Mutating a nanobody against Vibrio tapetis acyl-CoA synthetase

A largely helical patch on acyl-CoA synthetase from Vibrio tapetis mixes hydrophobic side chains with glutamates, lysines and glutamines. A binder faces the problem of covering the greasy groups while compensating any polar group that it cuts off from water.

The target sequence is: MKKLLIIAATALISSTAFASTNNLNGSTDIATDGYQTKDQAYSAGYSQVESVNKMNSQEQALKLGLVNTEIVYNSVGVDEMEVKVEEYSPERGIIAYRAIVNIDYHYSERDNG

The starting nanobody is: QVQLQESGGGLVQAGGSLRLSCAASGTIFSLDIMGWYRQAPGKERELVAGILSDGRAGYADSVKGRFTISRDNAKNTVYLQMNSLKPEDTAVYYCAVIGPGGSVTRSDYHYWGQGTQVTVSS

Modelled complex:
């Protein structure tokens, strides 16, 4: 009887997968604190707009919560911002106003996959 | 008003480690984004790492895998653990609060510390 010895050759493939990127869009809302007047709420909303416009792509990524390791931070950009003011009641008998800043943005992710 | 005080800088040999601390006083910052910036001579200030209130963290590509940002909200303190330091990491490091919400009553957009020098010798 011949014993057949099967030697499994382990081939290590040293080639790495080629990196690629995916282009993505997103939208988010940022709510300001509450104020006694609509004018104060609009001012707070436009302060957020001015703040985002002064940010570089890496700072915008943080502001938008784009913090995973696959984000291409240089790719982050803001496409549009819109300020709306809404009335709300934080407690019975009290009326307040806050701004809602809607931000449309784009970014890329690395696909190592 | 927020005041930030950095500590932990110094001189270290390449390959070494330092841990920076930033103590914040004043306004509660549980909703604020905290960051570390650095500025080398003749260069613009750059964001090195940032941390959200929920603990998610982002890093500049030049420091990924070597630096770790963390925060202790109970102590109002943010840390930067810097490992495998290179001469290129030599800079003044600044702690910052980034985008302090939407409050119209805060006049400053960012709050900055005075900075702490990190020097990495070859």
């Amino acid at each position: 009887m011949k014993k057949l010895l099967i030697i499994a050759a382990t081939a290590l493939i040293s080639s790495t997968a080629f990196a690629s990127t995916n282009n993505l869009n997103g939208s988010t809302d940022i709510a300001t604190d509450g104020y006694q007047t609509k004018d104060q709420a609009y001012s707070a909303g436009y302060s957020q707009v001015e703040s985002v416009n002064k940010m570089n792509s890496q700072e915008q990524a943080l502001k938008l919560g784009l913090v995973n390791t696959e984000i291409v931070y240089n790719s982050v950009g803001v496409d549009e911002m819109e300020v709306k003011v809404e009335e709300y009641s934080p407690e019975r008998g009290i009326i307040a106003y806050r701004a809602i800043v809607n931000i449309d943005y784009h970014y890329s992710e690395r696909d190592n996959g | 008003q927020v005041q930030l005080q950095e500590s932990g800088g110094g001189l270290v040999q390449a390959g070494g480690s330092l841990r920076l601390s930033c103590a914040a006083s004043g306004t509660i910052f549980s909703l604020d984004i905290m960051g570390w910036y650095r500025q080398a001579p003749g260069k613009e200030r750059e964001l090195v790492a940032g941390i959200l209130s929920d603990g998610r963290a982002g890093y500049a590509d030049s420091v990924k895998g070597r630096f770790t940002i963390s925060r202790d909200n109970a102590k109002n303190t943010v840390y930067l653990q810097m490992n495998s330091l290179k001469p290129e990491d030599t800079a003044v490091y600044y702690c910052a609060v980034i985008g302090p919400g939407g409050s119209v009553t805060r006049s400053d957009y960012h709050y900055w510390g005075q900075g702490t020098q990190v020097t990495v010798s070859s």

All structures and effects here are computed, and none is measured by experiment. Numbering runs sequentially along each chain, without an antibody scheme. Each round mutates the template, the best design so far.

Initially, binder I33, L47 and L52 gather around target L62, while binder Y37, R56 and Y109 meet target E59, V67 and M55, respectively.

1. Does S103H gain or lose predicted affinity relative to the starting template? Neither; predicted affinity is about the same. In CDR3, serine only grazes target Y35, whereas histidine lies against target D33 and hydrogen-bonds to it. Binder L47 meanwhile loses contact with target L62, which may offset the new bond. The template keeps serine.

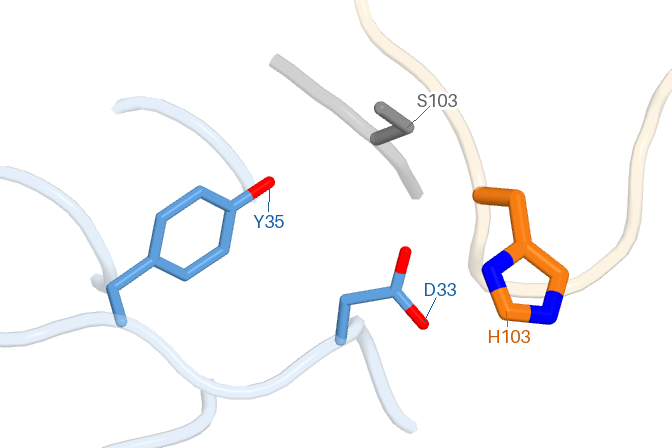
S103H is shown with target D33 and Y35, with the old side chain gray, the new one orange and target residues blue. The close-ups each come from a single predicted structure, whose polar contacts are dashed; the text follows the consensus of the predictions, so the two can differ.

2. Is G58P beneficial, detrimental or neutral? Strongly detrimental, by prediction. This CDR2 glycine lightly brushes target L62, V67 and Y73, and the proline variant has no reliable placement on the target. Proline restricts the backbone and removes an amide hydrogen, so it may distort this segment. The mutation is discarded.

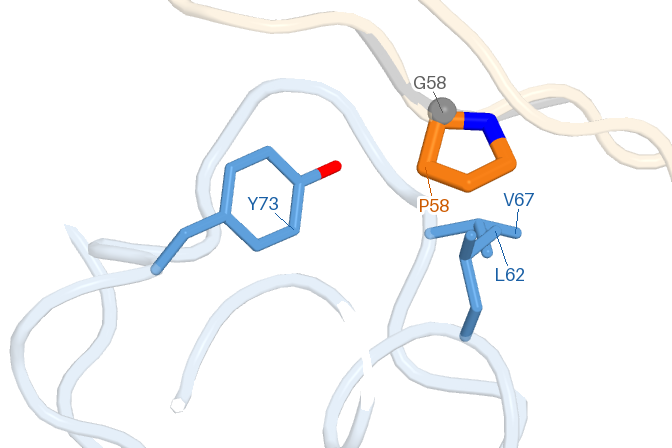
G58P is laid onto the earlier design's pose beside target L62, V67 and Y73.

3. Would you keep G50L or drop it? Drop it; predicted binding suffers greatly. The CDR2 glycine sits just within reach of target L62, and with leucine no dependable complex emerges. A plausible reading is that the space beside L62 cannot take so large a side chain.

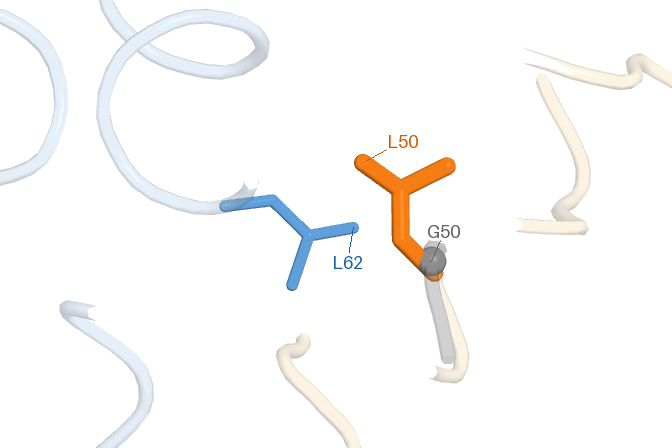
G50L is shown with target L62.

4. Does Y59I raise or lower expected affinity? Neither; it is predicted to be roughly conserved. Both side chains at this CDR2 position only skim target Y73, suggesting a peripheral role. Binder L47 again loses its contact with target L62, at little apparent cost. The template is unchanged.

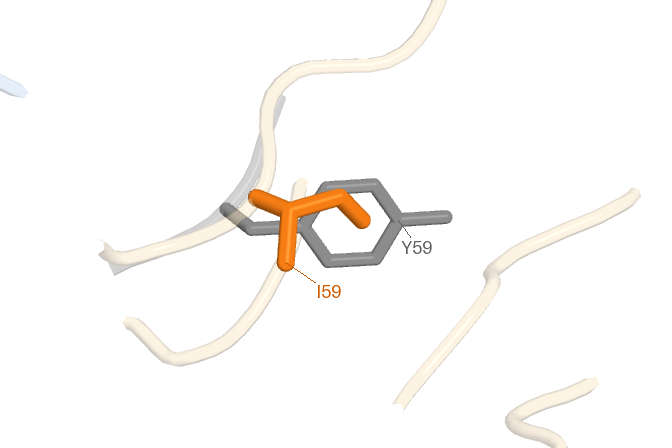
Y59I is shown with no target residue near enough to be drawn.

5. Which label fits G99R: beneficial, detrimental or neutral? Detrimental, with a large predicted loss. The CDR3 glycine lies at the edge of target K63, and the arginine variant cannot be placed with confidence. Crowding or repulsion from the lysine could be responsible. Glycine stays.

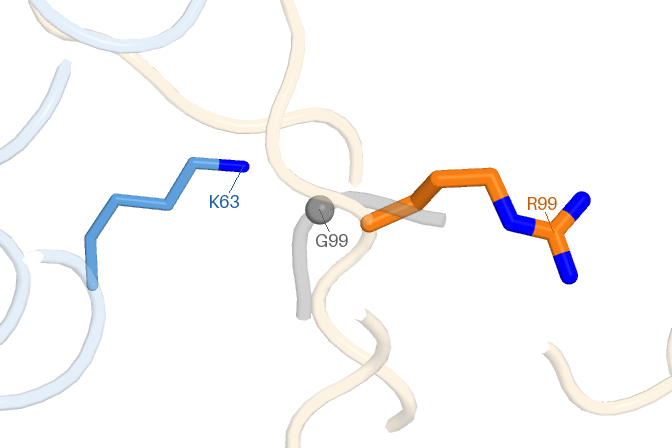
G99R is laid onto the earlier design's pose beside target K63.

6. Should A57L be kept or dropped? Drop it; modelled binding suffers. Alanine in CDR2 grazes target V67, and leucine adds only a glancing contact with target L62. The binder shifts, and its R56 loses both the hydrogen bond to the target G65 backbone and the packing against V67. The added bulk seems to dislodge a useful neighbor.

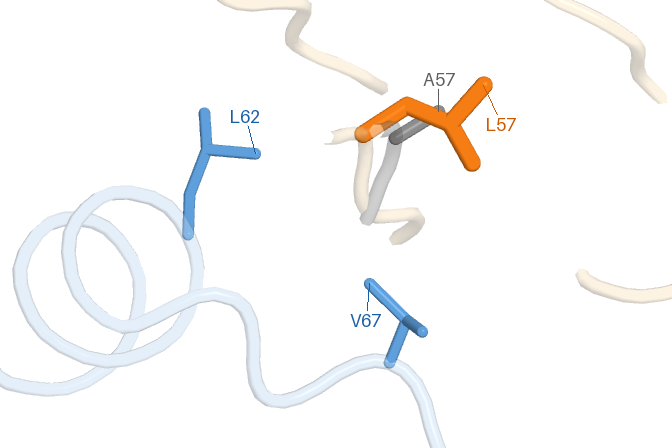
A57L is shown with target L62 and V67, with the old binder laid onto the new pose.

7. Does G102V gain or lose computed affinity? Neither; the prediction hardly moves. In CDR3, faint contacts with target A44 and Q48 give way to a faint one with target D33. Valine appears to be tolerated without finding much to cover, and it is not carried forward.

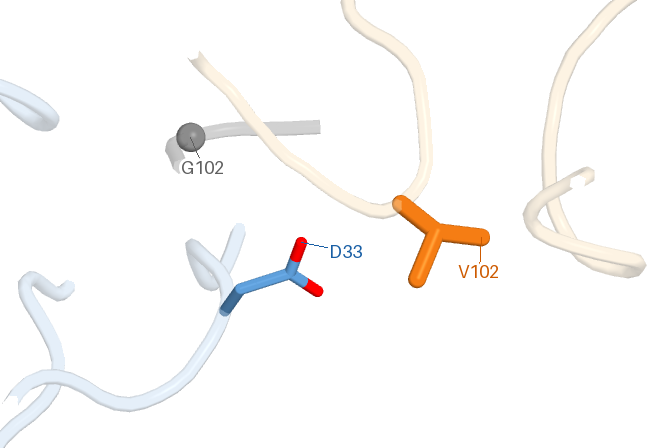
G102V is shown with target D33, with the old binder laid onto the new pose.

8. Would you call G58D beneficial, detrimental or neutral? Detrimental, by prediction. Aspartate rests against target Y73 and hydrogen-bonds to it, where glycine makes only light contacts. The contacts do not explain the loss, though stripping water from a carboxylate may cost more than the bond returns. The template stands.

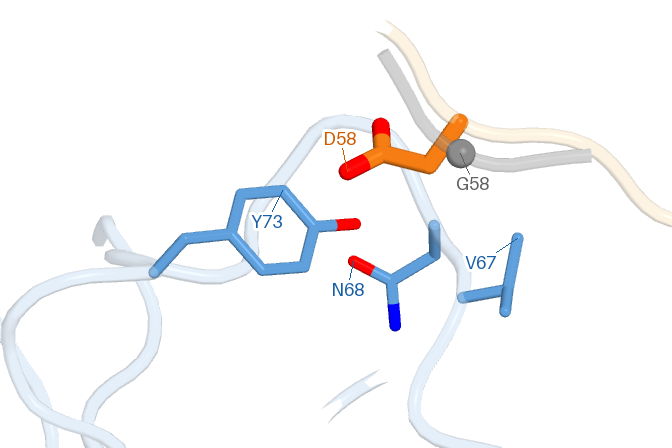
G58D is shown with target V67, N68 and Y73.

9. Would you keep or drop L52A together with S103N? Drop the pair; predicted binding falls sharply, and no trustworthy arrangement is found. In the template, CDR2 L52 nestles against target L62 and V67, while S103 hardly reaches target Y35. Lost hydrophobic cover is a reasonable suspect, but neither mutation is tested alone.

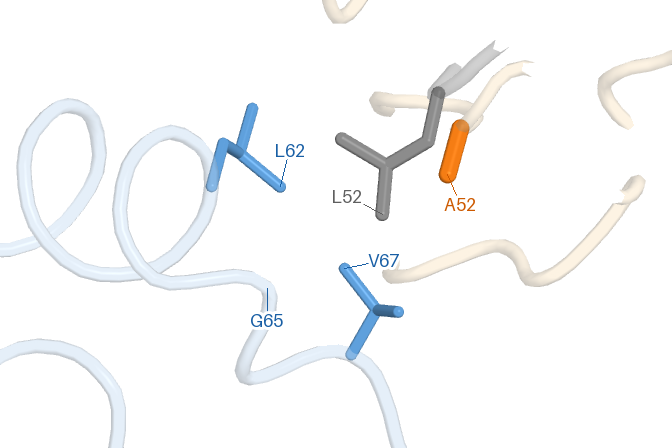
L52A is shown with target L62, G65 and V67.

10. Does G58Y combined with T105S gain or lose predicted affinity? It gains predicted affinity, and both mutations enter the template. Tyrosine replaces glycine's light contacts with packing against target Q58 and Y73, and binder K64 no longer sits near the like-charged target R110. Position 105, in CDR3, has no lasting target contact before or after. An aromatic ring suits these flat amide and aromatic neighbors, although the pairing prevents crediting tyrosine alone.

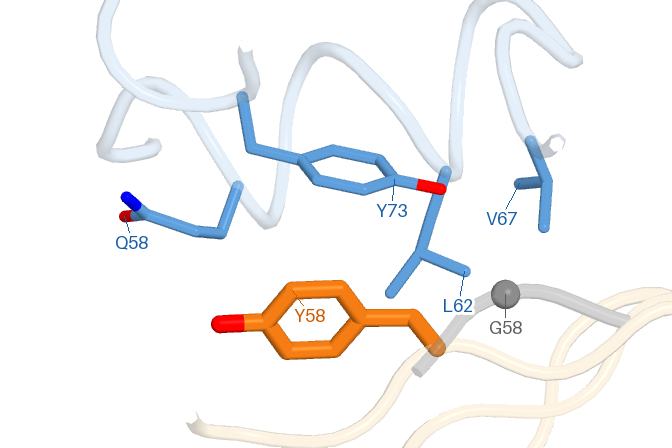
G58Y is shown with target Q58, L62, V67 and Y73.

11. Is L52Y with H110Y beneficial, detrimental or neutral? Severely detrimental in the prediction, so the template stands. Binder Y52 retains leucine's contacts with target L62 and V67, adds G65, and hydrogen-bonds to the L62 and G65 backbones. In CDR3, Y110 preserves histidine's hydrogen bond to target E59. The binder shifts, bringing its Y58 onto V67 and its I98 onto L62 while pulling its R56 off V67. These richer contacts do not explain the loss; the larger rings may force a poorer overall fit.

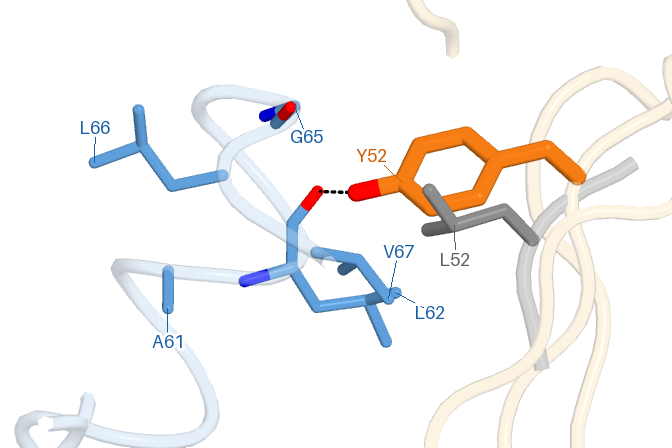
L52Y is shown with target A61, L62, G65, L66 and V67.

12. Would you keep G101A or drop it? Keep it; predicted binding improves, making this the new template. The CDR3 glycine brushes target I30 and Q48, and alanine just as lightly brushes target A31, T32 and Q48. Elsewhere, the binder P100 backbone gains a hydrogen bond to Q48, and binder Y37 settles against target E59. The methyl group may work indirectly by steadying the loop.

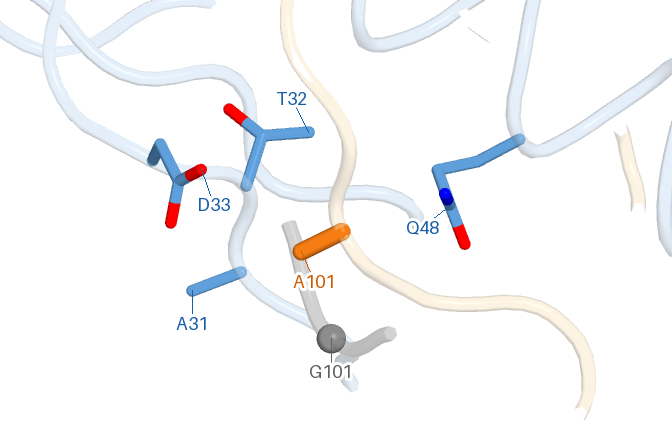
G101A is shown with target A31, T32, D33 and Q48, with the old binder laid onto the new pose.

13. Does Y58L with A101G raise or lower expected affinity? Expected affinity falls, and the pair is discarded. Leucine keeps tyrosine's contacts with target Q58 and Y73 and adds L62, but binder G101 has no steady partner. The binder shifts, losing backbone hydrogen bonds from its G99 to target K63 and its P100 to target Q48, along with its Y109 contact with target S51. Undoing the previous round probably contributes, leaving leucine's own effect uncertain.

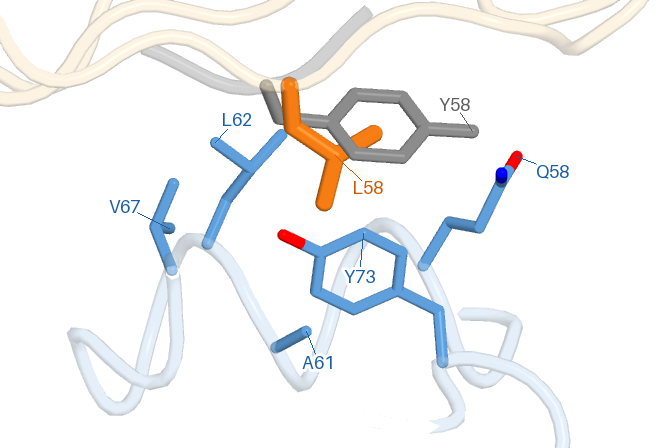
Y58L is shown with target Q58, A61, L62, V67 and Y73.

14. Which label suits S107P: beneficial, detrimental or neutral? Detrimental, as computed. Neither residue at this CDR3 position steadily touches the target, yet the binder moves. Its V104 gains contact with target Q48, but its I33 leaves target K63, and its G99 and P100 backbones lose their hydrogen bonds to the target. Proline probably reshapes the loop, and serine stays.

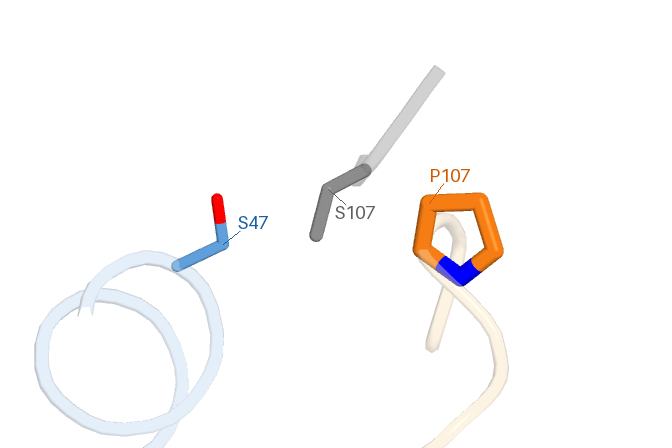
S107P is shown with target S47.

15. Should I33K with G99W be kept or dropped? Drop it; predicted binding suffers badly, with no credible bound position. In the template, CDR1 I33 lies against target L62 and K63, and the binder G99 backbone hydrogen-bonds to K63. The new lysine could repel K63, and tryptophan could crowd the loop, as arginine may in round 5. Their effects cannot be separated.

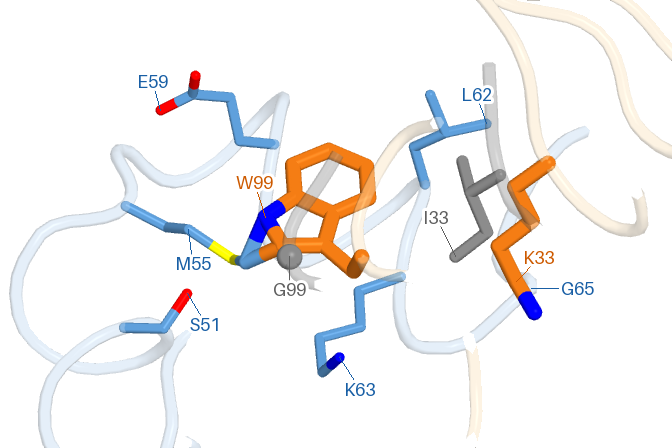
G99W and I33K are shown with target S51, M55, E59, L62, K63 and G65.

16. Does I33E with Y109S gain or lose modelled affinity? It loses a great deal in the prediction and is discarded. Glutamate stays against target K63 and forms a salt bridge with it, but gives up target L62. In CDR3, serine loses tyrosine's hydrogen bond to target E50 and its packing along E50, S51 and K54. The binder G99 backbone bond to K63 also disappears. The salt bridge apparently cannot repay these combined losses.

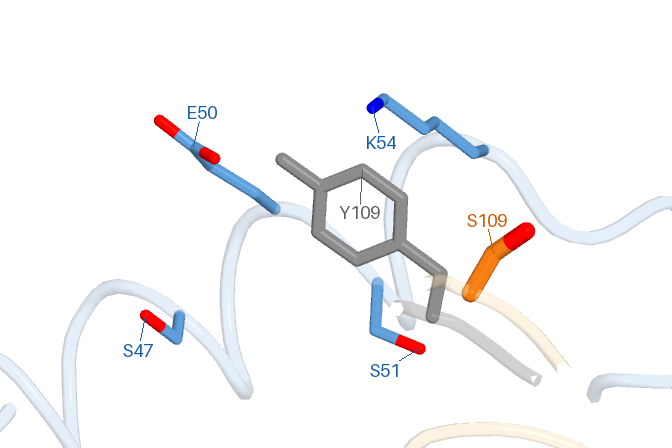
Y109S is shown with target S47, E50, S51 and K54.

The best design overall is the round 12 template, which carries G58Y, G101A and T105S. It is predicted to bind far better than the starting nanobody, with a confidently modelled interface.

Its sequence is: QVQLQESGGGLVQAGGSLRLSCAASGTIFSLDIMGWYRQAPGKERELVAGILSDGRAYYADSVKGRFTISRDNAKNTVYLQMNSLKPEDTAVYYCAVIGPAGSVSRSDYHYWGQGTQVTVSS

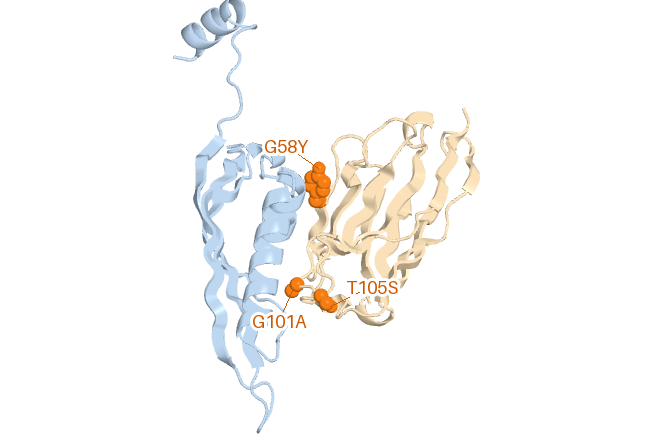
The final complex is shown with the target pale blue, the binder pale orange and the side chains that differ from the start as orange spheres.

The predictions favor a hydrophobic center surrounded by hydrogen bonds. Aliphatic binder I33 and L52 cover the target surface formed by L62, K63 and V67, while an aromatic ring at binder position 58 meets target Q58 and Y73. Around them, binder R56 bonds to the target G65 and V67 backbones, binder Y37 and H110 bond to target E59, and binder Y109 spreads across target E50, S51 and K54.

In CDR3, the predictions favor glycine at 99 and alanine at 101, in a loop whose backbone bonds to target K63, Q48 and Y35. They disfavor bulk at binder positions 50, 57 and 99, proline at 58 or 107, and aspartate at 58. Less certainly, because the mutations come in pairs, they also disfavor charge at 33, shrinking or enlarging L52, and removing the ring at 109. An added hydrogen bond or salt bridge is not enough reason to expect tighter binding.